# Mutations in a minibinder directed at DNA polymerase III subunit beta

A tyrosine projecting from a helix is the landmark of this site on bacterial DNA polymerase III subunit beta, where leucines and a phenylalanine lie among arginines and acidic residues.

Target sequence: MARILERLIDAYQPERIYLFGSKARGDAGPDSDFDLLVVVSDTAPADRQRSRLAYEVLRGTGIAADVLVSTRGAFDSRLHLAASLPATVMREGRLLHAA

Starting minibinder sequence: MSESERERIREVLRRIVKVLGVEAMYEVLRAVRQEKGEVKKLPSEQVINELVEFIDDGEIDEVFINIYDRAGDREKFDKVISLSGEIERIVFGR

This is the structural model for those sequences.
């Protein structure tokens, strides 16, 4: 996990990284992947607003992680929707990094 | 992306349609297209084909975020997270 976070922080300069899904809840099976949400500034360059960069920088680590990327504005604008991903992350996710 | 990879993604998207329903997946496509106004319904296979094109064009984050927003309950949310991970592995490597 620490190597994944270090690479993602270096690549994205994110405002936050959250863990979500079954690993965040503590009900993951042994074969579950990590589900990560990277939240970046609205002013981040376009390539740093997409998950493709994550897969490029994590290539060769041997660790399976599914990464999604959202801007701060997109994240904040959905928090009031109880079924949304941001609301779910705030309810049951785990904050792994904050800038 | 190869046609074999596209067909594998279509199969997973069909499973997501079974979880969420055709109407919800149509709303996903509308959101990804940023459409406004009157709703024009499409056959589910056309919805799936268009979503594959958005994924191939690099809009995978927007597709999945909109899918997750429409899960409605924990069981469906967990299912679509797992299915979306299958698609990411096809798109970015095994």

The 94-residue binder meets the site through helices 4 and 5, the latter reaching the landmark, target Tyr55. Each mutant is made from and compared with the parent, the best design so far. All structures and effects described here are computed, and none is measured.

## 1. Ser84Asn and Glu88Leu

Ser84Asn with Glu88Leu gives a predicted gain in binding, and both are kept. On helix 5, binder Glu88 hydrogen-bonds to target Tyr55 but lies near the like-charged Asp66, whereas leucine rests against both. Position 84 has no lasting target contact before or after. Relief of charge repulsion is a plausible cause, although neither mutation is tested alone.

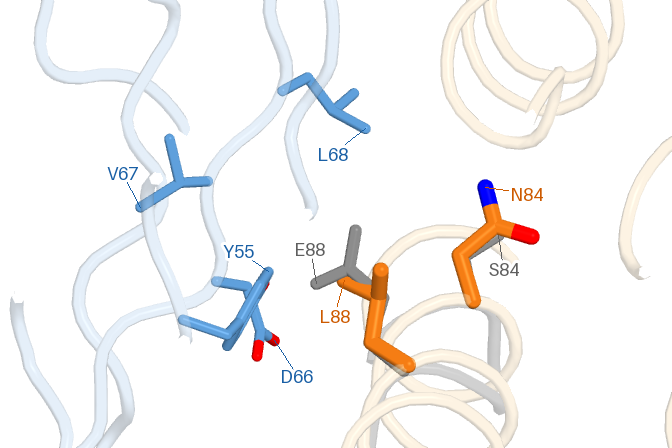
Glu88Leu and Ser84Asn, with old side chains in gray, new ones in orange and target Tyr55, Asp66, Val67 and Leu68 in blue. Only one of the repeated predictions is pictured each time, with dashes for its possible hydrogen bonds; the description keeps to bonds found in a majority of the models.

## 2. Phe64Asp

Phe64Asp is predicted to weaken binding greatly and is discarded. The parent's phenylalanine, on helix 4, lies against target Leu68, while the mutant cannot be placed reliably on the target. Burying a carboxylate against leucine is probably costly.

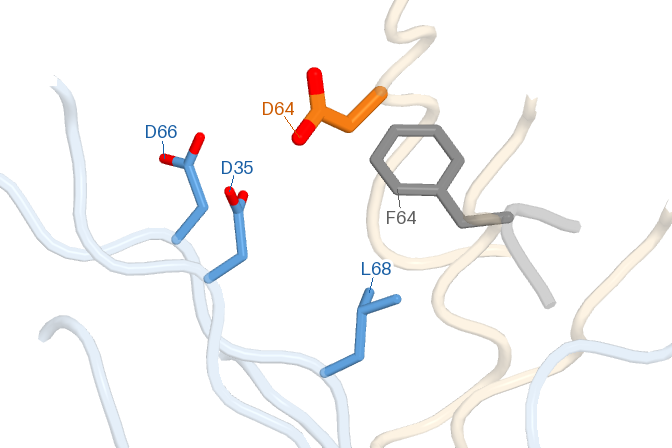
Phe64Asp laid onto the parent's pose, with target Asp35, Asp66 and Leu68.

## 3. Phe64Leu

With Phe64Leu, computed binding goes up, and this mutant becomes the parent. Leucine preserves the contact with target Leu68. Binder Leu88 now reaches that residue too, and binder Arg94 meets target Ala64. A smaller hydrophobic side chain may let the helices settle more closely.

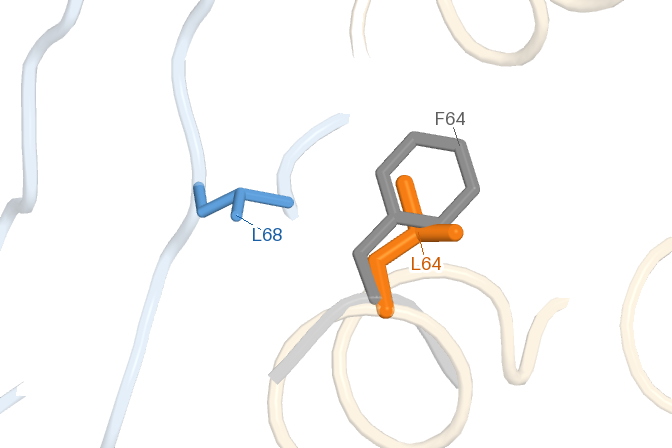
Phe64Leu beside target Leu68.

## 4. Val22Leu and Val80Leu

Val22Leu and Val80Leu together are predicted to strengthen binding and are carried forward. Neither position, on helices 2 and 5 respectively, engages the target steadily with either side chain, and binder Arg94 loses its contact with target Ala64. The contacts do not explain the gain.

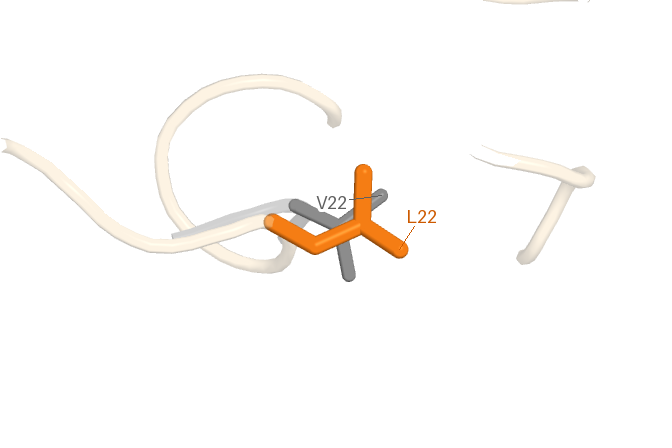
Val22Leu, with no target residue near enough to show.

## 5. Asp61Thr and Arg74Lys

Asp61Thr with Arg74Lys brings a large predicted loss, so the parent stands. Binder Asp61, on helix 4, hydrogen-bonds to the backbone of target Ser51 and Val69 and to the Ser51 side chain; threonine keeps only the side-chain bond. Binder Lys74 retains arginine's salt bridge to target Glu92 but no longer rests on Arg25. The missing backbone bonds are a likely, though unisolated, cause.

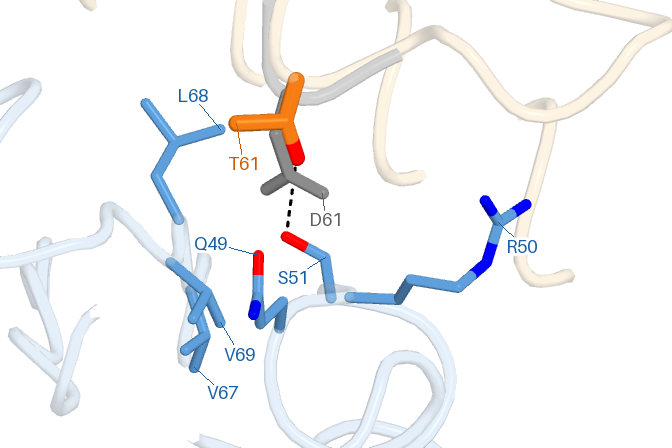
Asp61Thr among target Arg50, Ser51, Leu68 and Val69.

## 6. Asn66Tyr and Asp69Tyr

Computed binding goes down sharply with Asn66Tyr and Asp69Tyr, and neither is kept. On helix 4, position 66 still hydrogen-bonds to target Arg78. Binder Tyr69 touches target Leu81 and Ser84, but lacks aspartate's salt bridge to Arg78 and its hydrogen bond to the Leu85 backbone. A bulky ring seems ill suited to replace those short polar interactions.

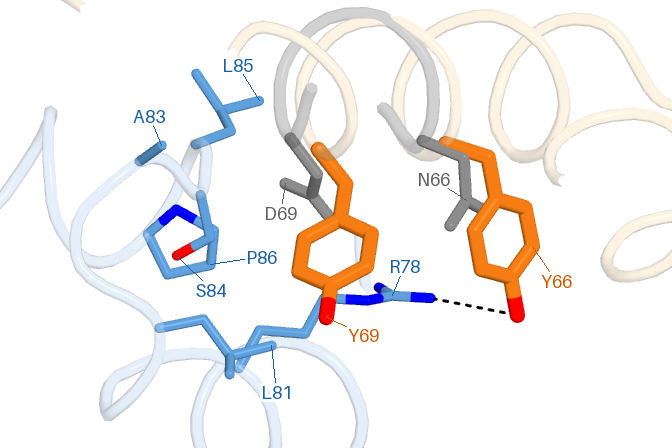
Asp69Tyr and Asn66Tyr near target Arg78, Leu81, Ser84 and Leu85.

## 7. Asp69Asn and Asp78Glu

Asp69Asn with Asp78Glu leaves predicted binding about level, and the parent is retained. Binder Asn69 gives up the salt bridge to target Arg78 yet keeps the Ser84 contact and the Leu85 backbone bond. Binder Glu78 still pairs with target Arg25, though it approaches the like-charged Glu92. This suggests that size and hydrogen bonding matter more than charge at position 69.

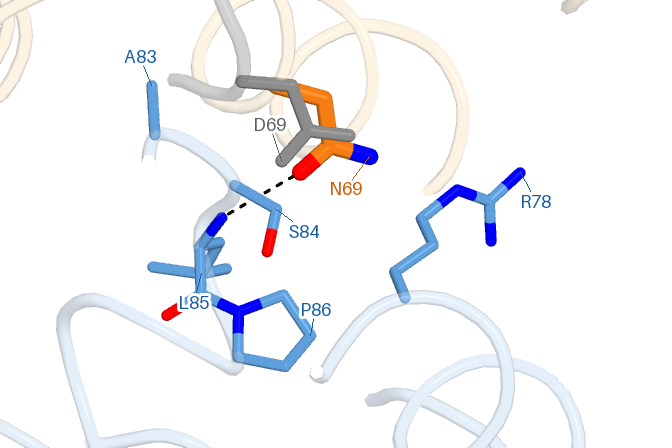
Asp69Asn with target Arg78, Ser84 and Leu85.

## 8. Ile65Asp and Arg74Trp

Ile65Asp and Arg74Trp cause a large predicted loss and are dropped. In the parent, Ile65 contacts target Leu85 and Arg74 pairs with target Glu92; the mutant has no dependable modelled placement. Either a charge beside the leucine or the loss of the ion pair could contribute.

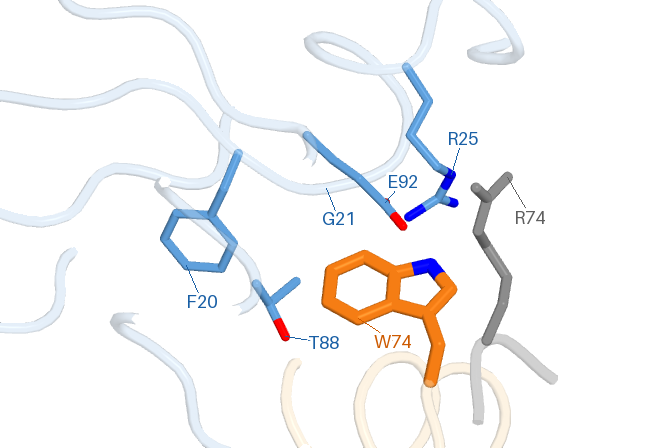
Arg74Trp with target Phe20, Arg25, Thr88 and Glu92.

## 9. Phe77Tyr and Phe92Ile

Phe77Tyr with Phe92Ile is predicted to weaken binding markedly, leaving the parent in place. Binder Phe77 lies against target Phe20, Leu85 and Thr88, of which tyrosine keeps only Thr88. Binder Phe92 covers target Ser51, Arg52 and Tyr55, of which isoleucine keeps only Tyr55. Binder Leu88 also parts from Tyr55. Poorer packing along helix 5 probably accounts for the loss.

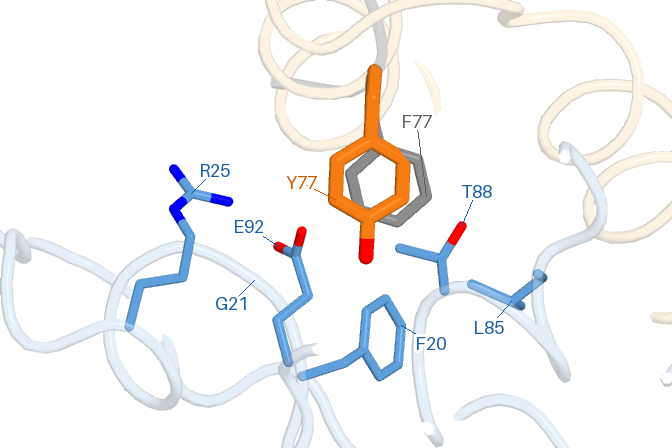
Phe77Tyr amid target Phe20, Leu85 and Thr88.

## 10. Ile65Tyr and Phe92Glu

For Ile65Tyr with Phe92Glu, computed binding goes down steeply, and the pair is rejected. Binder Tyr65 trades target Leu85 for Leu37, Ser70, Arg78 and Pro86, hydrogen-bonding to Ser70. Binder Glu92 keeps only the contact with target Tyr55 and brings negative charge near Asp66. The tyrosine's new contacts either fail to compensate or are themselves disruptive.

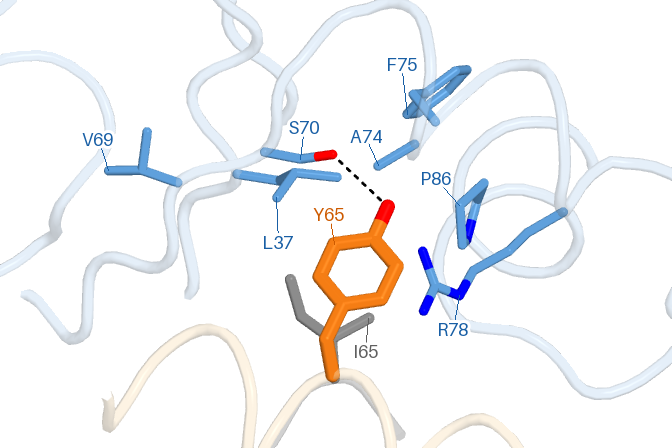
Ile65Tyr with target Leu37, Ser70, Arg78 and Pro86.

## 11. Asp61Ser and Phe92Ser

Asp61Ser and Phe92Ser produce a large predicted loss and are not adopted. Binder Ser61 still bonds to the target's Ser51 side chain and Val69 backbone, but not to the Ser51 backbone. Binder Ser92 touches target Tyr55 but loses Ser51 and Arg52. Both serines may be too small for their sites.

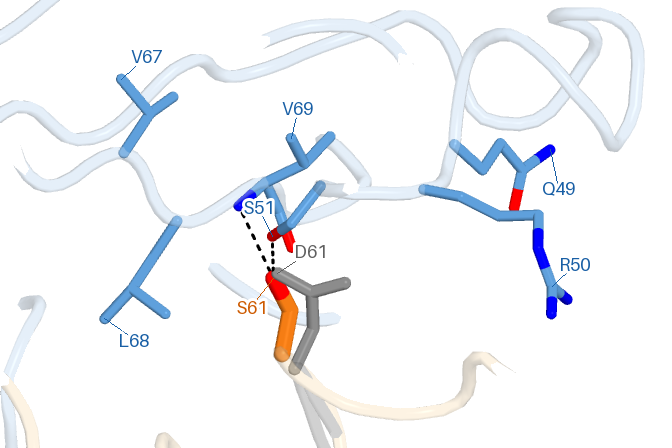
Asp61Ser near target Arg50, Ser51 and Val69.

## 12. Ser44Leu

Ser44Leu makes no appreciable difference to computed binding, so the parent stays. Neither side chain at this helix 3 position holds a target contact. The hydrogen bond from binder Asn66 to target Arg78 disappears without evident cost.

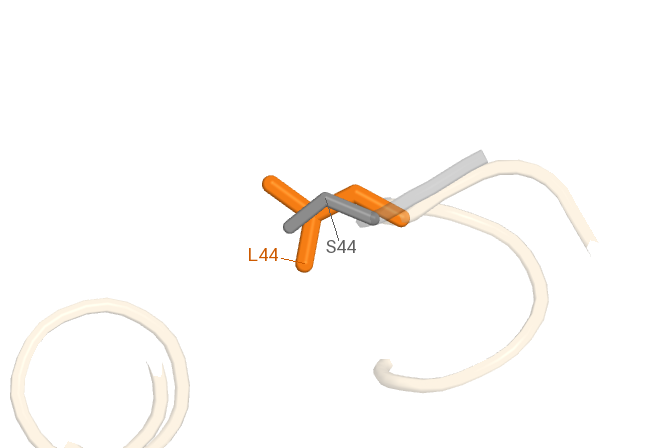
Ser44Leu, with no target residue close enough to appear.

## 13. Val91Ala and Phe92Val

Val91Ala with Phe92Val is predicted to weaken binding and is set aside. Binder Val91 only grazes target Arg52, and alanine makes no stable contact. Binder Val92 retains target Arg52 but loses Ser51 and Tyr55, presumably because it cannot span the surface that a ring covers.

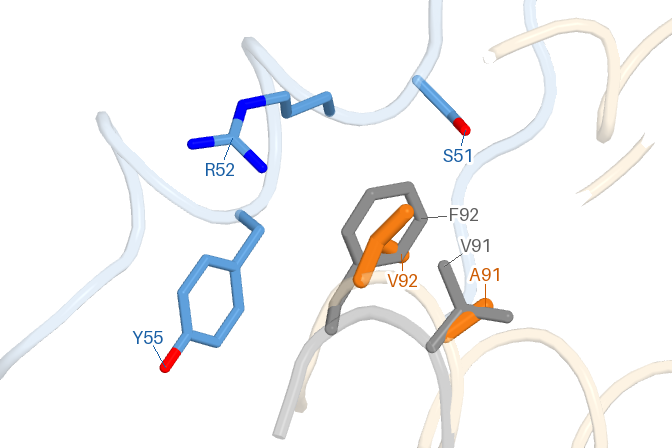
Phe92Val and Val91Ala facing target Ser51, Arg52 and Tyr55.

## 14. Asn66Ala

With Asn66Ala, computed binding is essentially unchanged, and the parent is kept. Alanine removes the hydrogen bond to target Arg78. Because the mutation stands alone, it indicates that this bond contributes little, perhaps because binder Glu62 and Asp69 already engage that arginine.

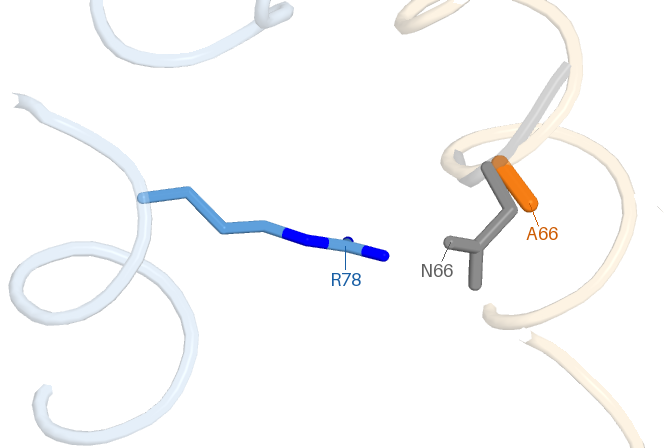
Asn66Ala beside target Arg78.

## 15. Asp69Tyr and Phe92Trp

Asp69Tyr with Phe92Trp gives a large predicted loss, and neither is retained. Binder Trp92 preserves phenylalanine's contacts and adds hydrogen bonds with target Ser51 and Tyr55, although binder Leu88 loses Tyr55. Binder Tyr69 again forfeits the bonds to target Arg78 and Leu85. Its presence in mutant 6 makes it the likelier cause, but tryptophan's own effect is unresolved.

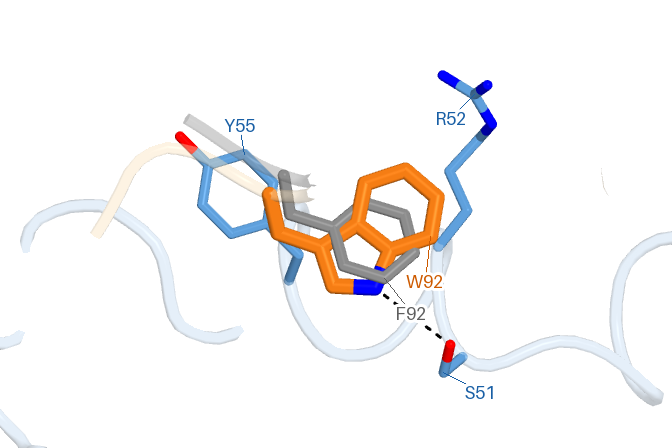
Phe92Trp with target Ser51, Arg52 and Tyr55.

## 16. Ile81Met and Gly85Tyr

With Ile81Met and Gly85Tyr, computed binding goes down greatly, and the parent remains. Binder Ile81 only brushes target Phe20, Gly21 and Asp35, as binder Gly85 does target Asp66. Methionine contacts Phe20 and Gly21 more fully, while tyrosine lies against both aspartates and hydrogen-bonds to Asp35. Meanwhile binder Ile65, Tyr68 and Asp69 lose or exchange partners, suggesting that bulk on helix 5 disturbs the seating of helix 4.

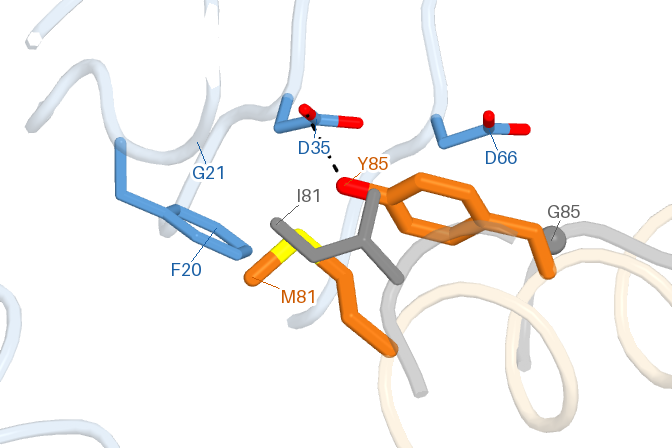
Ile81Met and Gly85Tyr with target Phe20, Gly21, Asp35 and Asp66.

## The final design and the target's preferences

The best design is mutant 4, carrying Val22Leu, Phe64Leu, Val80Leu, Ser84Asn and Glu88Leu. Its predicted binding is far stronger than that of the starting design, and its interface is modelled with confidence.

Final sequence: MSESERERIREVLRRIVKVLGLEAMYEVLRAVRQEKGEVKKLPSEQVINELVEFIDDGEIDEVLINIYDRAGDREKFDKLISLNGEILRIVFGR

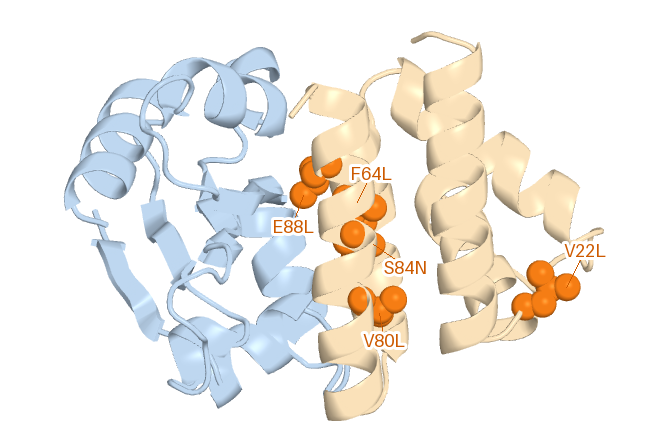
The final complex, with the target in pale blue, the binder in pale orange and side chains that differ from the start as orange spheres.

The predictions favor a hydrophobic face on binder helices 4 and 5. It has leucines at 64 and 88 against target Leu68, isoleucine at 65 against target Leu85, phenylalanine at 77 against target Phe20 and Leu85, and phenylalanine at 92 across target Ser51, Arg52 and Tyr55. Of these preferences, only that at 64 is isolated by single mutations.

Around this face, they favor short polar side chains that reach the target backbone: aspartate at 61, and aspartate or asparagine at 69. Binder Glu59, Glu62, Arg74, Asp78 and Arg89 supply salt bridges whose individual worth is untested, while Asn66 appears dispensable. The predictions argue against acidic residues at 64 and, less directly, at 65, 88 and 92, as well as against smaller side chains at 92, tyrosine at 69 and added bulk around 81 and 85.